Side-chain substitutions in a minibinder against bacterial NADH dehydrogenase

The site on this bacterial NADH dehydrogenase poses a problem of mixed chemistry: nonpolar side chains lie among acidic and basic ones, across helices and an adjoining loop. A binder must balance the benefit of covering that surface against the cost of stripping water from its charges.

Target sequence: MRFNDFYQNLRKSAEEAIKNKRENGKIRAVLGYSICSVSVGANEVLRSMQEVLVEADIDNVILETTGCIGLCSKEPLLDIYMPNGERYTYQLVTPSKARAIVISHSLYGEPMEEWLLKM

Starting binder, 79 residues: SNDLIEEAVVEFFEGLKSLTAEEVLDSLEEKYKDEDIRKRLIFAKKAFSNSPNMRKLKASSPEALKIMGKFLESVLQAV

Predicted structure:
């Protein structure tokens, strides 16, 4: 194992995210925001995402809300749209899950597969 | 179990001063006997190990350390 491989790869991942922002647009994090989702914590989820973007200095993510859609038992729902066209939908999102999801996609380029929507 | 999560995050920060994230998480998994915190640490280790780059992380800057700690804290709280 080379001691600085991770540091160089972390730097590369951050540089690639900045490049993608400038060339292909930003990551869109779209939170389902309705009476149903607010009743199960969507306000707290939104706040936690806003806070982590500031705390971790993440500038390649746009937070959006949508008045959503007939999956109330799976709410809060969070969609991540990557600039490369990939889409990830997360179910039963909590404030702590949302923070990890945003960090993982924006800085590491990795989905949190265990938390994806399961149909 | 919030107290144990906070303790684990502090130890992670301290461990990263001399060890990789993988080495610190292995050590934490061995140290903690409480089943809830062990389950959370196993999940966090999996999240870190899905990327070889993340498994071998040593903090190179205060900013990197803060991000890694926030990620671990968020994962441990989420499980």
């Amino acid at each position: 194992m080379r001691f600085n491989d991770f540091y160089q790869n972390l730097r590369k991942s951050a540089e690639e995210a900045i490049k993608n922002k400038r060339e292909n647009g930003k990551i869109r994090a779209v939170l389902g925001y309705s009476i149903c989702s607010v009743s199960v914590g969507a306000n707290e989820v939104l706040r936690s995402m806003q806070e982590v973007l500031v705390e971790a200095d993440i500038d390649n993510v746009i937070l959006e809300t949508t008045g959503c859609i007939g999956l109330c038992s799976k709410e809060p729902l969070l969609d991540i749209y990557m600039p490369n066209g990939e889409r990830y939908t997360y179910q039963l999102v909590t404030p702590s899950k949302a923070r990890a999801i945003v960090i993982s996609h924006s800085l590491y380029g990795e989905p949190m597969e265990e938390w994806l929507l399961k149909m | 179990s919030n107290d144990l999560i906070e303790e684990a995050v502090v130890e992670f920060f301290e461990g990263l001063k001399s060890l990789t994230a993988e080495e610190v998480l292995d050590s934490l998994e061995e140290k903690y006997k409480d089943e809830d915190i062990r389950k959370r640490l196993i999940f966090a280790k999996k999240a870190f190990s899905n990327s070889p780059n993340m498994r071998k992380l040593k903090a190179s800057s205060p900013e990197a350390l803060k991000i890694m700690g926030k990620f671990l804290e968020s994962v441990l709280q989420a499980v």

Every structure and binding outcome here was predicted by computation, and none was measured. Each step made one substitution in the current lead, the best binder up to that point.

Step 1. K70->I changed a helix 4 lysine that formed a salt bridge with target E55, rested against I103 and lay near the like charge of R99. The result was a predicted gain, and the variant became the current lead. Isoleucine packed against target E55 and I103, while binder S74 stopped packing against target R99. Relief of repulsion and a more nonpolar contact probably outweighed the lost salt bridge.

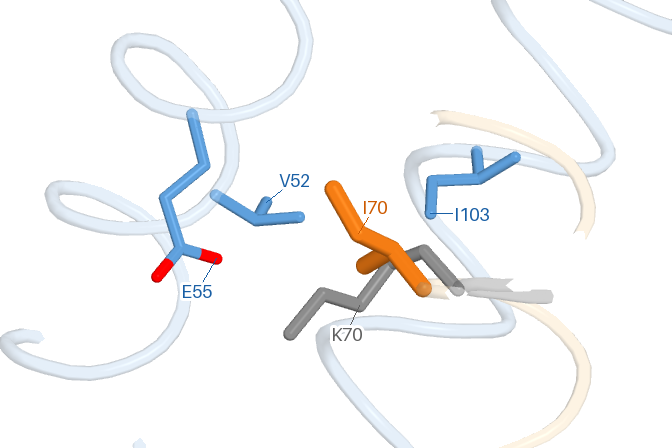
K70->I beside target V52, E55 and I103, with the old side chain gray, the new one orange and target residues blue. These views use one predicted model apiece and draw its polar contacts as dashes; the text goes by what most predictions agree on, which may be fewer bonds.

Step 2. P52->W replaced a loop proline that had no lasting contact with the target. Predicted binding was essentially unchanged, and the proline stayed. The tryptophan only grazed target E110, apparently adding too little contact to matter.

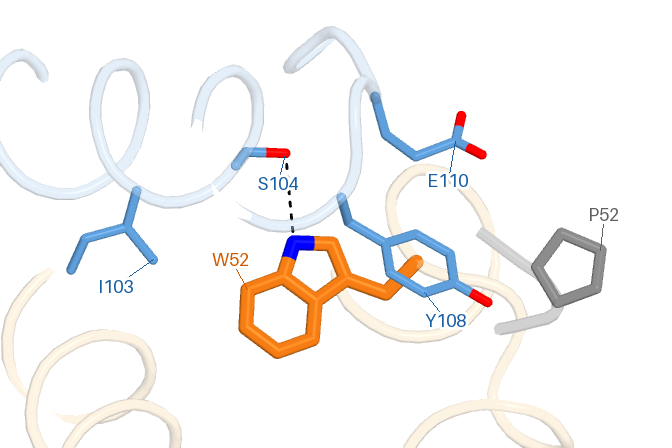
P52->W near target Y108 and E110, with the old binder overlaid on the new pose.

Step 3. F71->L exchanged a helix 4 ring that lay against target A100, I103 and M112. A large predicted loss followed, and the substitution was dropped. The variant could not be placed reliably on the target. Leucine is also hydrophobic, so the size or flat shape of the ring may have been what counted.

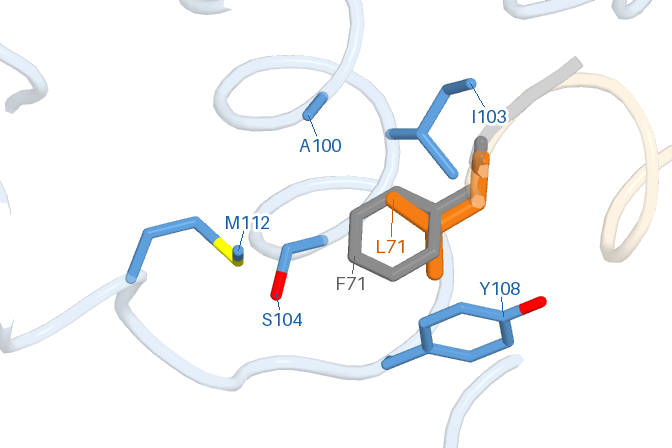
F71->L among target A100, I103, S104, Y108 and M112.

Step 4. M54->L altered a loop methionine in contact with target Y108. The variant was expected to bind about as well, and the current lead stood. Leucine met the same tyrosine, suggesting that either nonpolar chain could supply this contact.

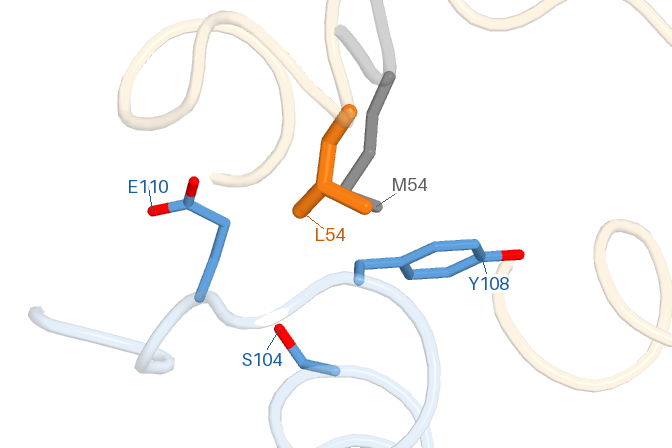
M54->L beside target S104, Y108 and E110.

Step 5. A47->I enlarged a helix 3 alanine that only just reached target M112. This design was expected to be a stronger binder and became the current lead. Isoleucine settled against that methionine, probably filling space that alanine had left open. In the binder loop, N53 gained a hydrogen bond to the backbone of target Y108, and M54 gained contact with target S104.

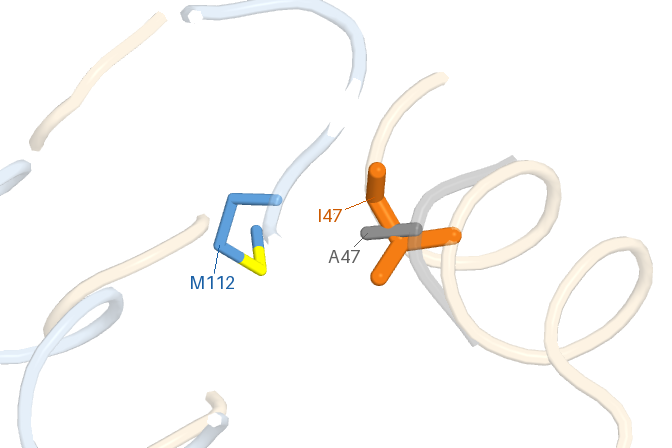
A47->I next to target M112.

Step 6. I70->E put an acid in place of the isoleucine, which by then touched target E55, A56 and I103. The predicted loss was large, so isoleucine was retained. Glutamate gave up that packing and sat near the negative charge of target E55. Repulsion and lost nonpolar contact likely both contributed, despite new packing between binder K46 and target E114.

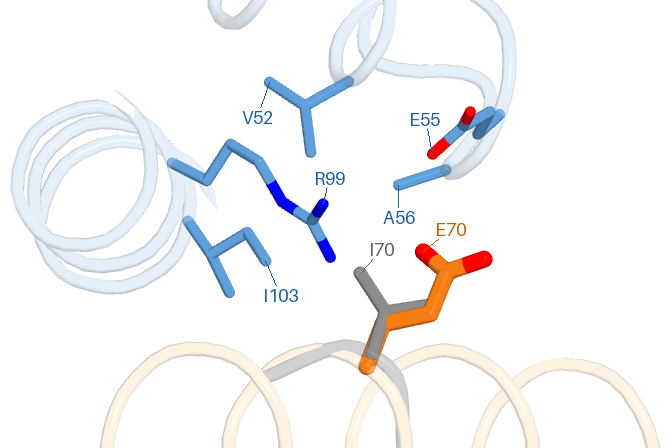
I70->E with target E55, A56, R99 and I103.

Step 7. A78->G removed a helix 4 methyl group that nestled against target S96, K97 and W115. The prediction hardly moved, and alanine was kept. Glycine only brushed those residues, while binder S74 regained packing against target R99. The methyl group seemed to contribute little on balance.

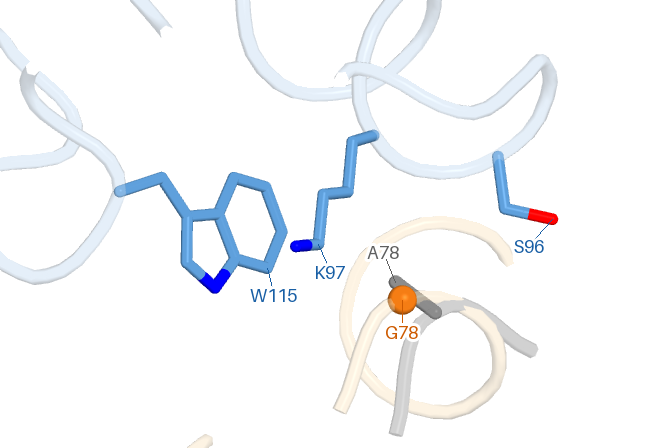
A78->G beside target S96, K97 and W115.

Step 8. F71->I placed a branched aliphatic chain where the ring contacted target A100, I103, S104, Y108 and M112. The variant was expected to be a much weaker binder and was set aside. No dependable bound arrangement emerged. Like leucine, isoleucine presumably could not span the patch covered by phenylalanine.

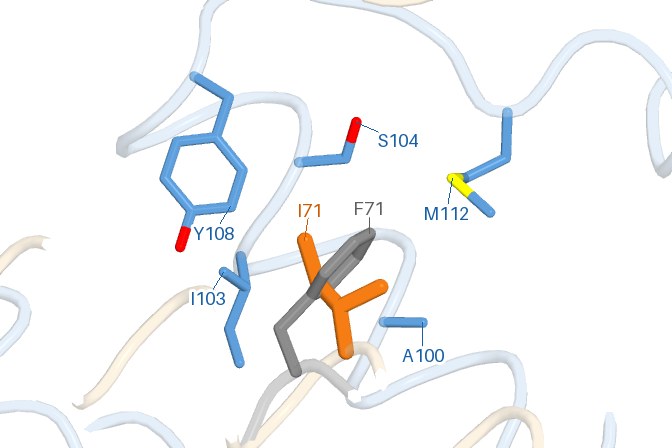
F71->I near target A100, I103, Y108 and M112, with the variant overlaid on the earlier design's pose.

Step 9. S74->Y replaced a helix 4 serine that hydrogen-bonded to target R99 and touched A100. This brought a large predicted loss, leaving the current lead in place. The binder's position became uncertain, so no new contacts could be assigned. A plausible cause was too little room for a ring between the binder and target helices.

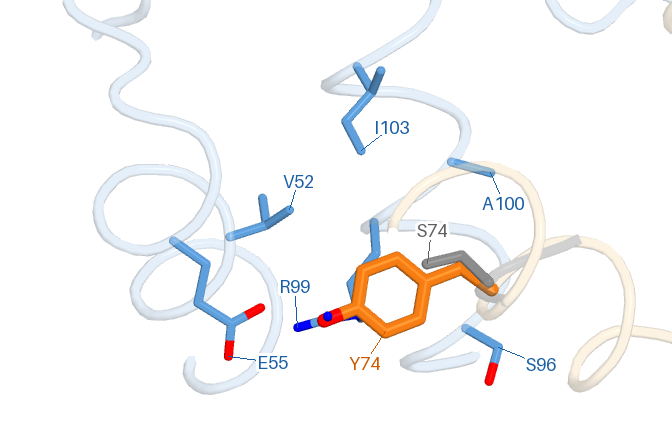
S74->Y near target S96, R99 and A100, with the variant superimposed on the earlier design's pose.

Step 10. S51->K lengthened a loop residue that touched and hydrogen-bonded to target E110. A predicted gain made this variant the current lead. Lysine lay along target E110 and M112, hydrogen-bonded to the backbone of P111 and formed a salt bridge with E114. Binder K46 lost its own bridge to that glutamate, while binder I47 gained contact with it. A long chain with a positive tip appeared well suited to this acidic loop.

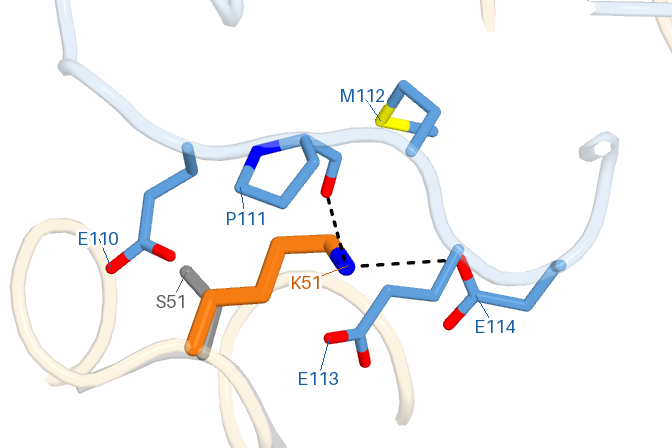
S51->K along target E110, P111, M112, E113 and E114.

Step 11. F71->V substituted valine for the ring, then in contact with target A100, I103, Y108 and M112. The outcome was a large predicted loss, and phenylalanine remained. The model gave no trustworthy placement for the binder. With leucine, isoleucine and valine faring alike, hydrophobic character alone seemed insufficient here.

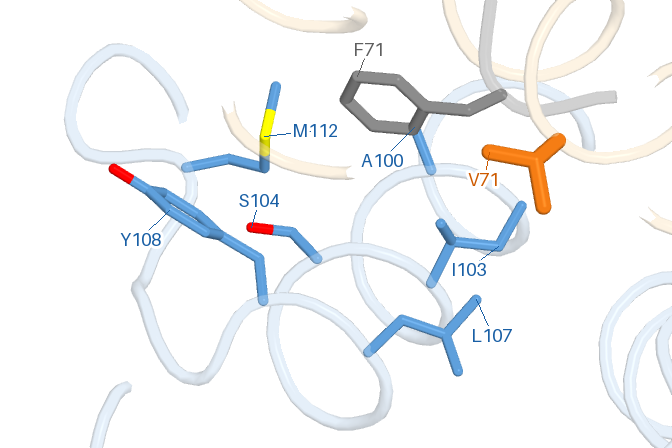
F71->V among target A100, I103, Y108 and M112.

Step 12. N53->W changed a loop asparagine that hydrogen-bonded to the backbone of target Y108 and met target E110 through packing and a backbone hydrogen bond. The design was expected to be a far weaker binder and was not kept. Tryptophan touched both residues but made neither bond. Binder K51 also lost its bond to target P111, and binder M54 lost contact with target S104 and E110. The asparagine had probably helped hold the surrounding loop in position.

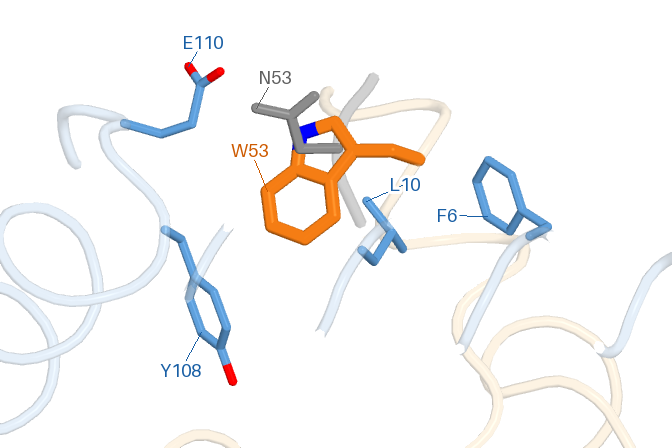
N53->W near target F6, L10, Y108 and E110, with the old binder overlaid on the new pose.

Step 13. S74->N introduced an amide where serine bonded to target R99 and touched A100. Predicted binding stayed about level, so serine was retained. Asparagine kept a hydrogen bond to target R99 and packed against it and S96, while binder A78 lost contact with target S96. The position evidently had room for a modest polar side chain.

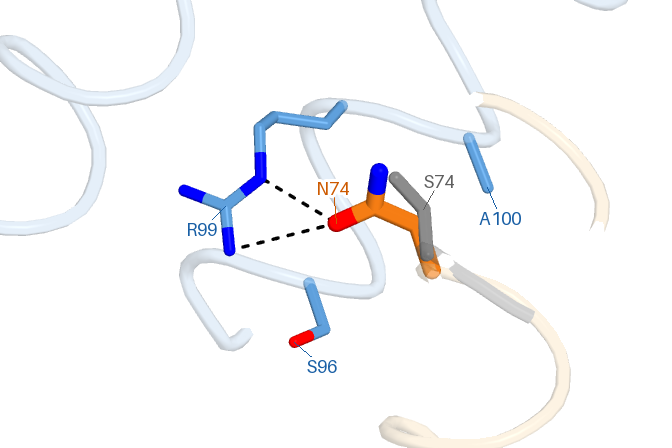
S74->N beside target S96, R99 and A100.

Step 14. K51->L replaced the lysine that lay against target E110 and M112, bonded to the P111 backbone and paired with E114. The predicted loss was large, and lysine stayed. Leucine preserved the packing but neither polar interaction, which suggested that the charged tip mattered. Binder K46 recovered its salt bridge to target E114 and binder N53 gained a hydrogen bond to target E110, but binder M54 and F71 lost contact with target E110 and Y108, respectively.

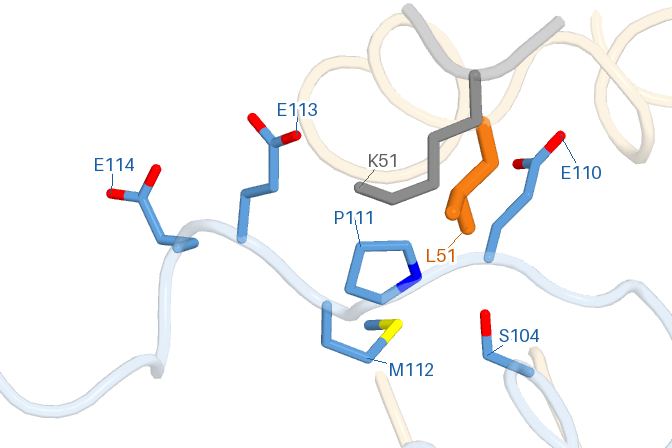
K51->L with target E110, P111, M112 and E114.

Step 15. F43->Y added a hydroxyl to a helix 3 ring resting on target E114 and W115. This variant was expected to be a weaker binder and was not carried forward. Tyrosine traded that packing for a hydrogen bond to target W115. Among several shifts elsewhere, binder K51 lost its salt bridge, and target Y108 contacted binder I67 and M68 in place of F71. Accommodating the hydroxyl may have nudged the binder into a poorer fit.

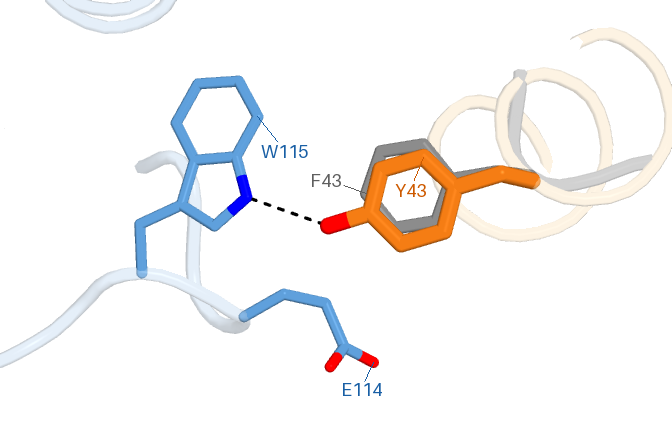
F43->Y beside target E114 and W115, with the old binder superimposed on the new pose.

Step 16. A78->D placed a carboxylate where alanine met target S96, K97 and W115. A large predicted loss resulted, and the current lead was unchanged. Aspartate hydrogen-bonded to target T94 and S96 and touched T94 and K97, but no longer reached W115. Binder I70, F71 and Q77 also lost contacts. The new bonds probably could not repay the cost of partly burying a charge and disturbing helix 4.

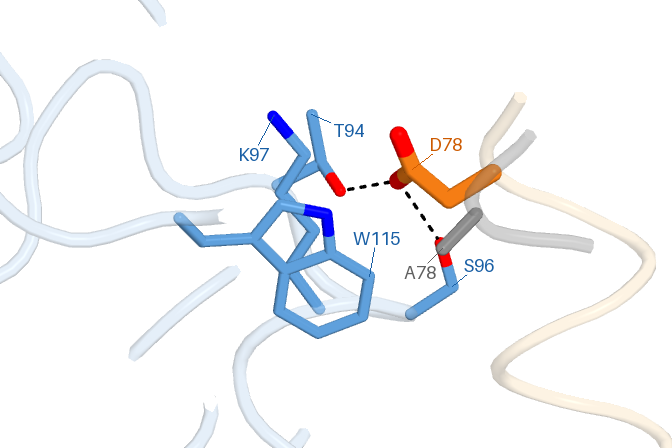
A78->D among target T94, S96, K97 and W115.

Step 17. I47->R brought a positive charge to a position packed against target M112 and E114. The design was expected to be a much weaker binder, so isoleucine was kept. Arginine still touched target M112 and formed salt bridges with E113 and E114. Binder K51, however, switched to target E113 and lost its links to P111 and E114, while binder M54 left target S104. The arginine may have displaced a lysine that was already better placed.

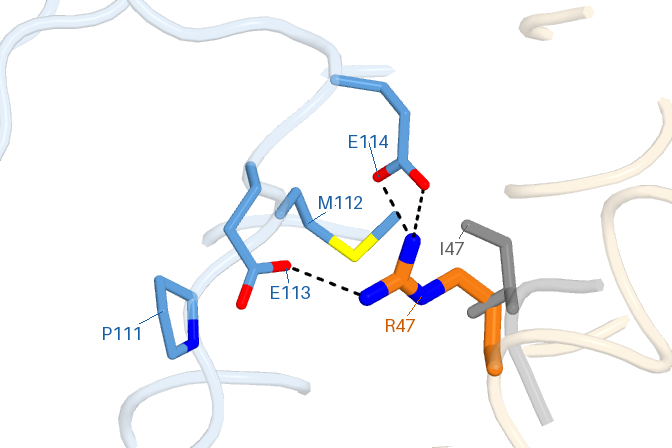
I47->R beside target P111, M112, E113 and E114.

Step 18. S74->W set an indole in place of the serine that bonded to target R99 and contacted A100. It gave a large predicted loss and was discarded. No reliable complex was obtained. Crowding was the likely explanation, since tyrosine had fared similarly and the smaller asparagine had been tolerated.

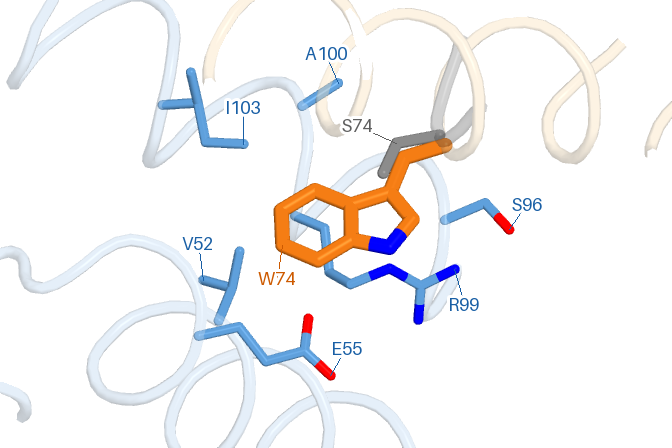
S74->W near target S96, R99 and A100, with the variant overlaid on the earlier design's pose.

The best design overall was the lead from step 10, carrying K70->I, A47->I and S51->K. It was expected to be a much stronger binder than the start, and its interface was modelled with confidence.

Final binder: SNDLIEEAVVEFFEGLKSLTAEEVLDSLEEKYKDEDIRKRLIFAKKIFSNKPNMRKLKASSPEALKIMGIFLESVLQAV

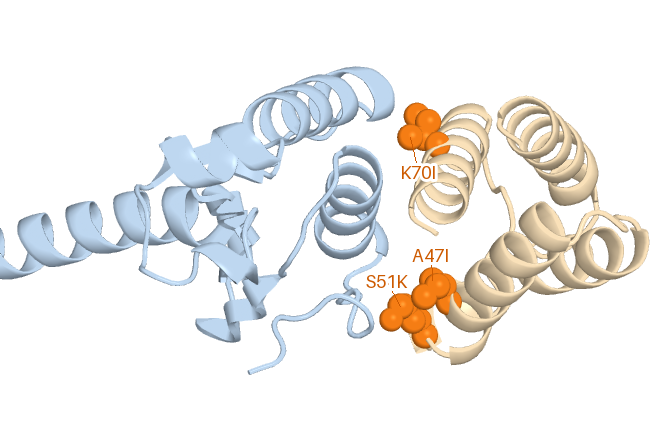
The whole final complex, with the target pale blue, the binder pale orange and side chains that differ from the start as orange spheres.

Against the target's helices, the predictions favored phenylalanine at binder position 71, covering target A100, I103 and Y108 and reaching M112 in the loop. Beside it, at position 70, they preferred isoleucine to either lysine or glutamate. Position 74 suited a small polar residue, serine or asparagine, able to bond to target R99, and position 78 suited a small uncharged one.

Along the target's acidic loop, the predictions favored nonpolar packing from binder F43 and I47, a lysine at 51 reaching target P111 and E114, and an asparagine at 53 bonding to the backbone of target Y108. Binder positions 52 and 54 tolerated the one substitution tried at each. The predicted losses argued against smaller aliphatic chains at 71, bulky rings at 53 or 74, acids at 70 or 78, leucine at 51, tyrosine at 43 and arginine at 47. At positions 43, 47 and 78, a new hydrogen bond or salt bridge came with weaker predicted binding, apparently because it unsettled contacts already in place.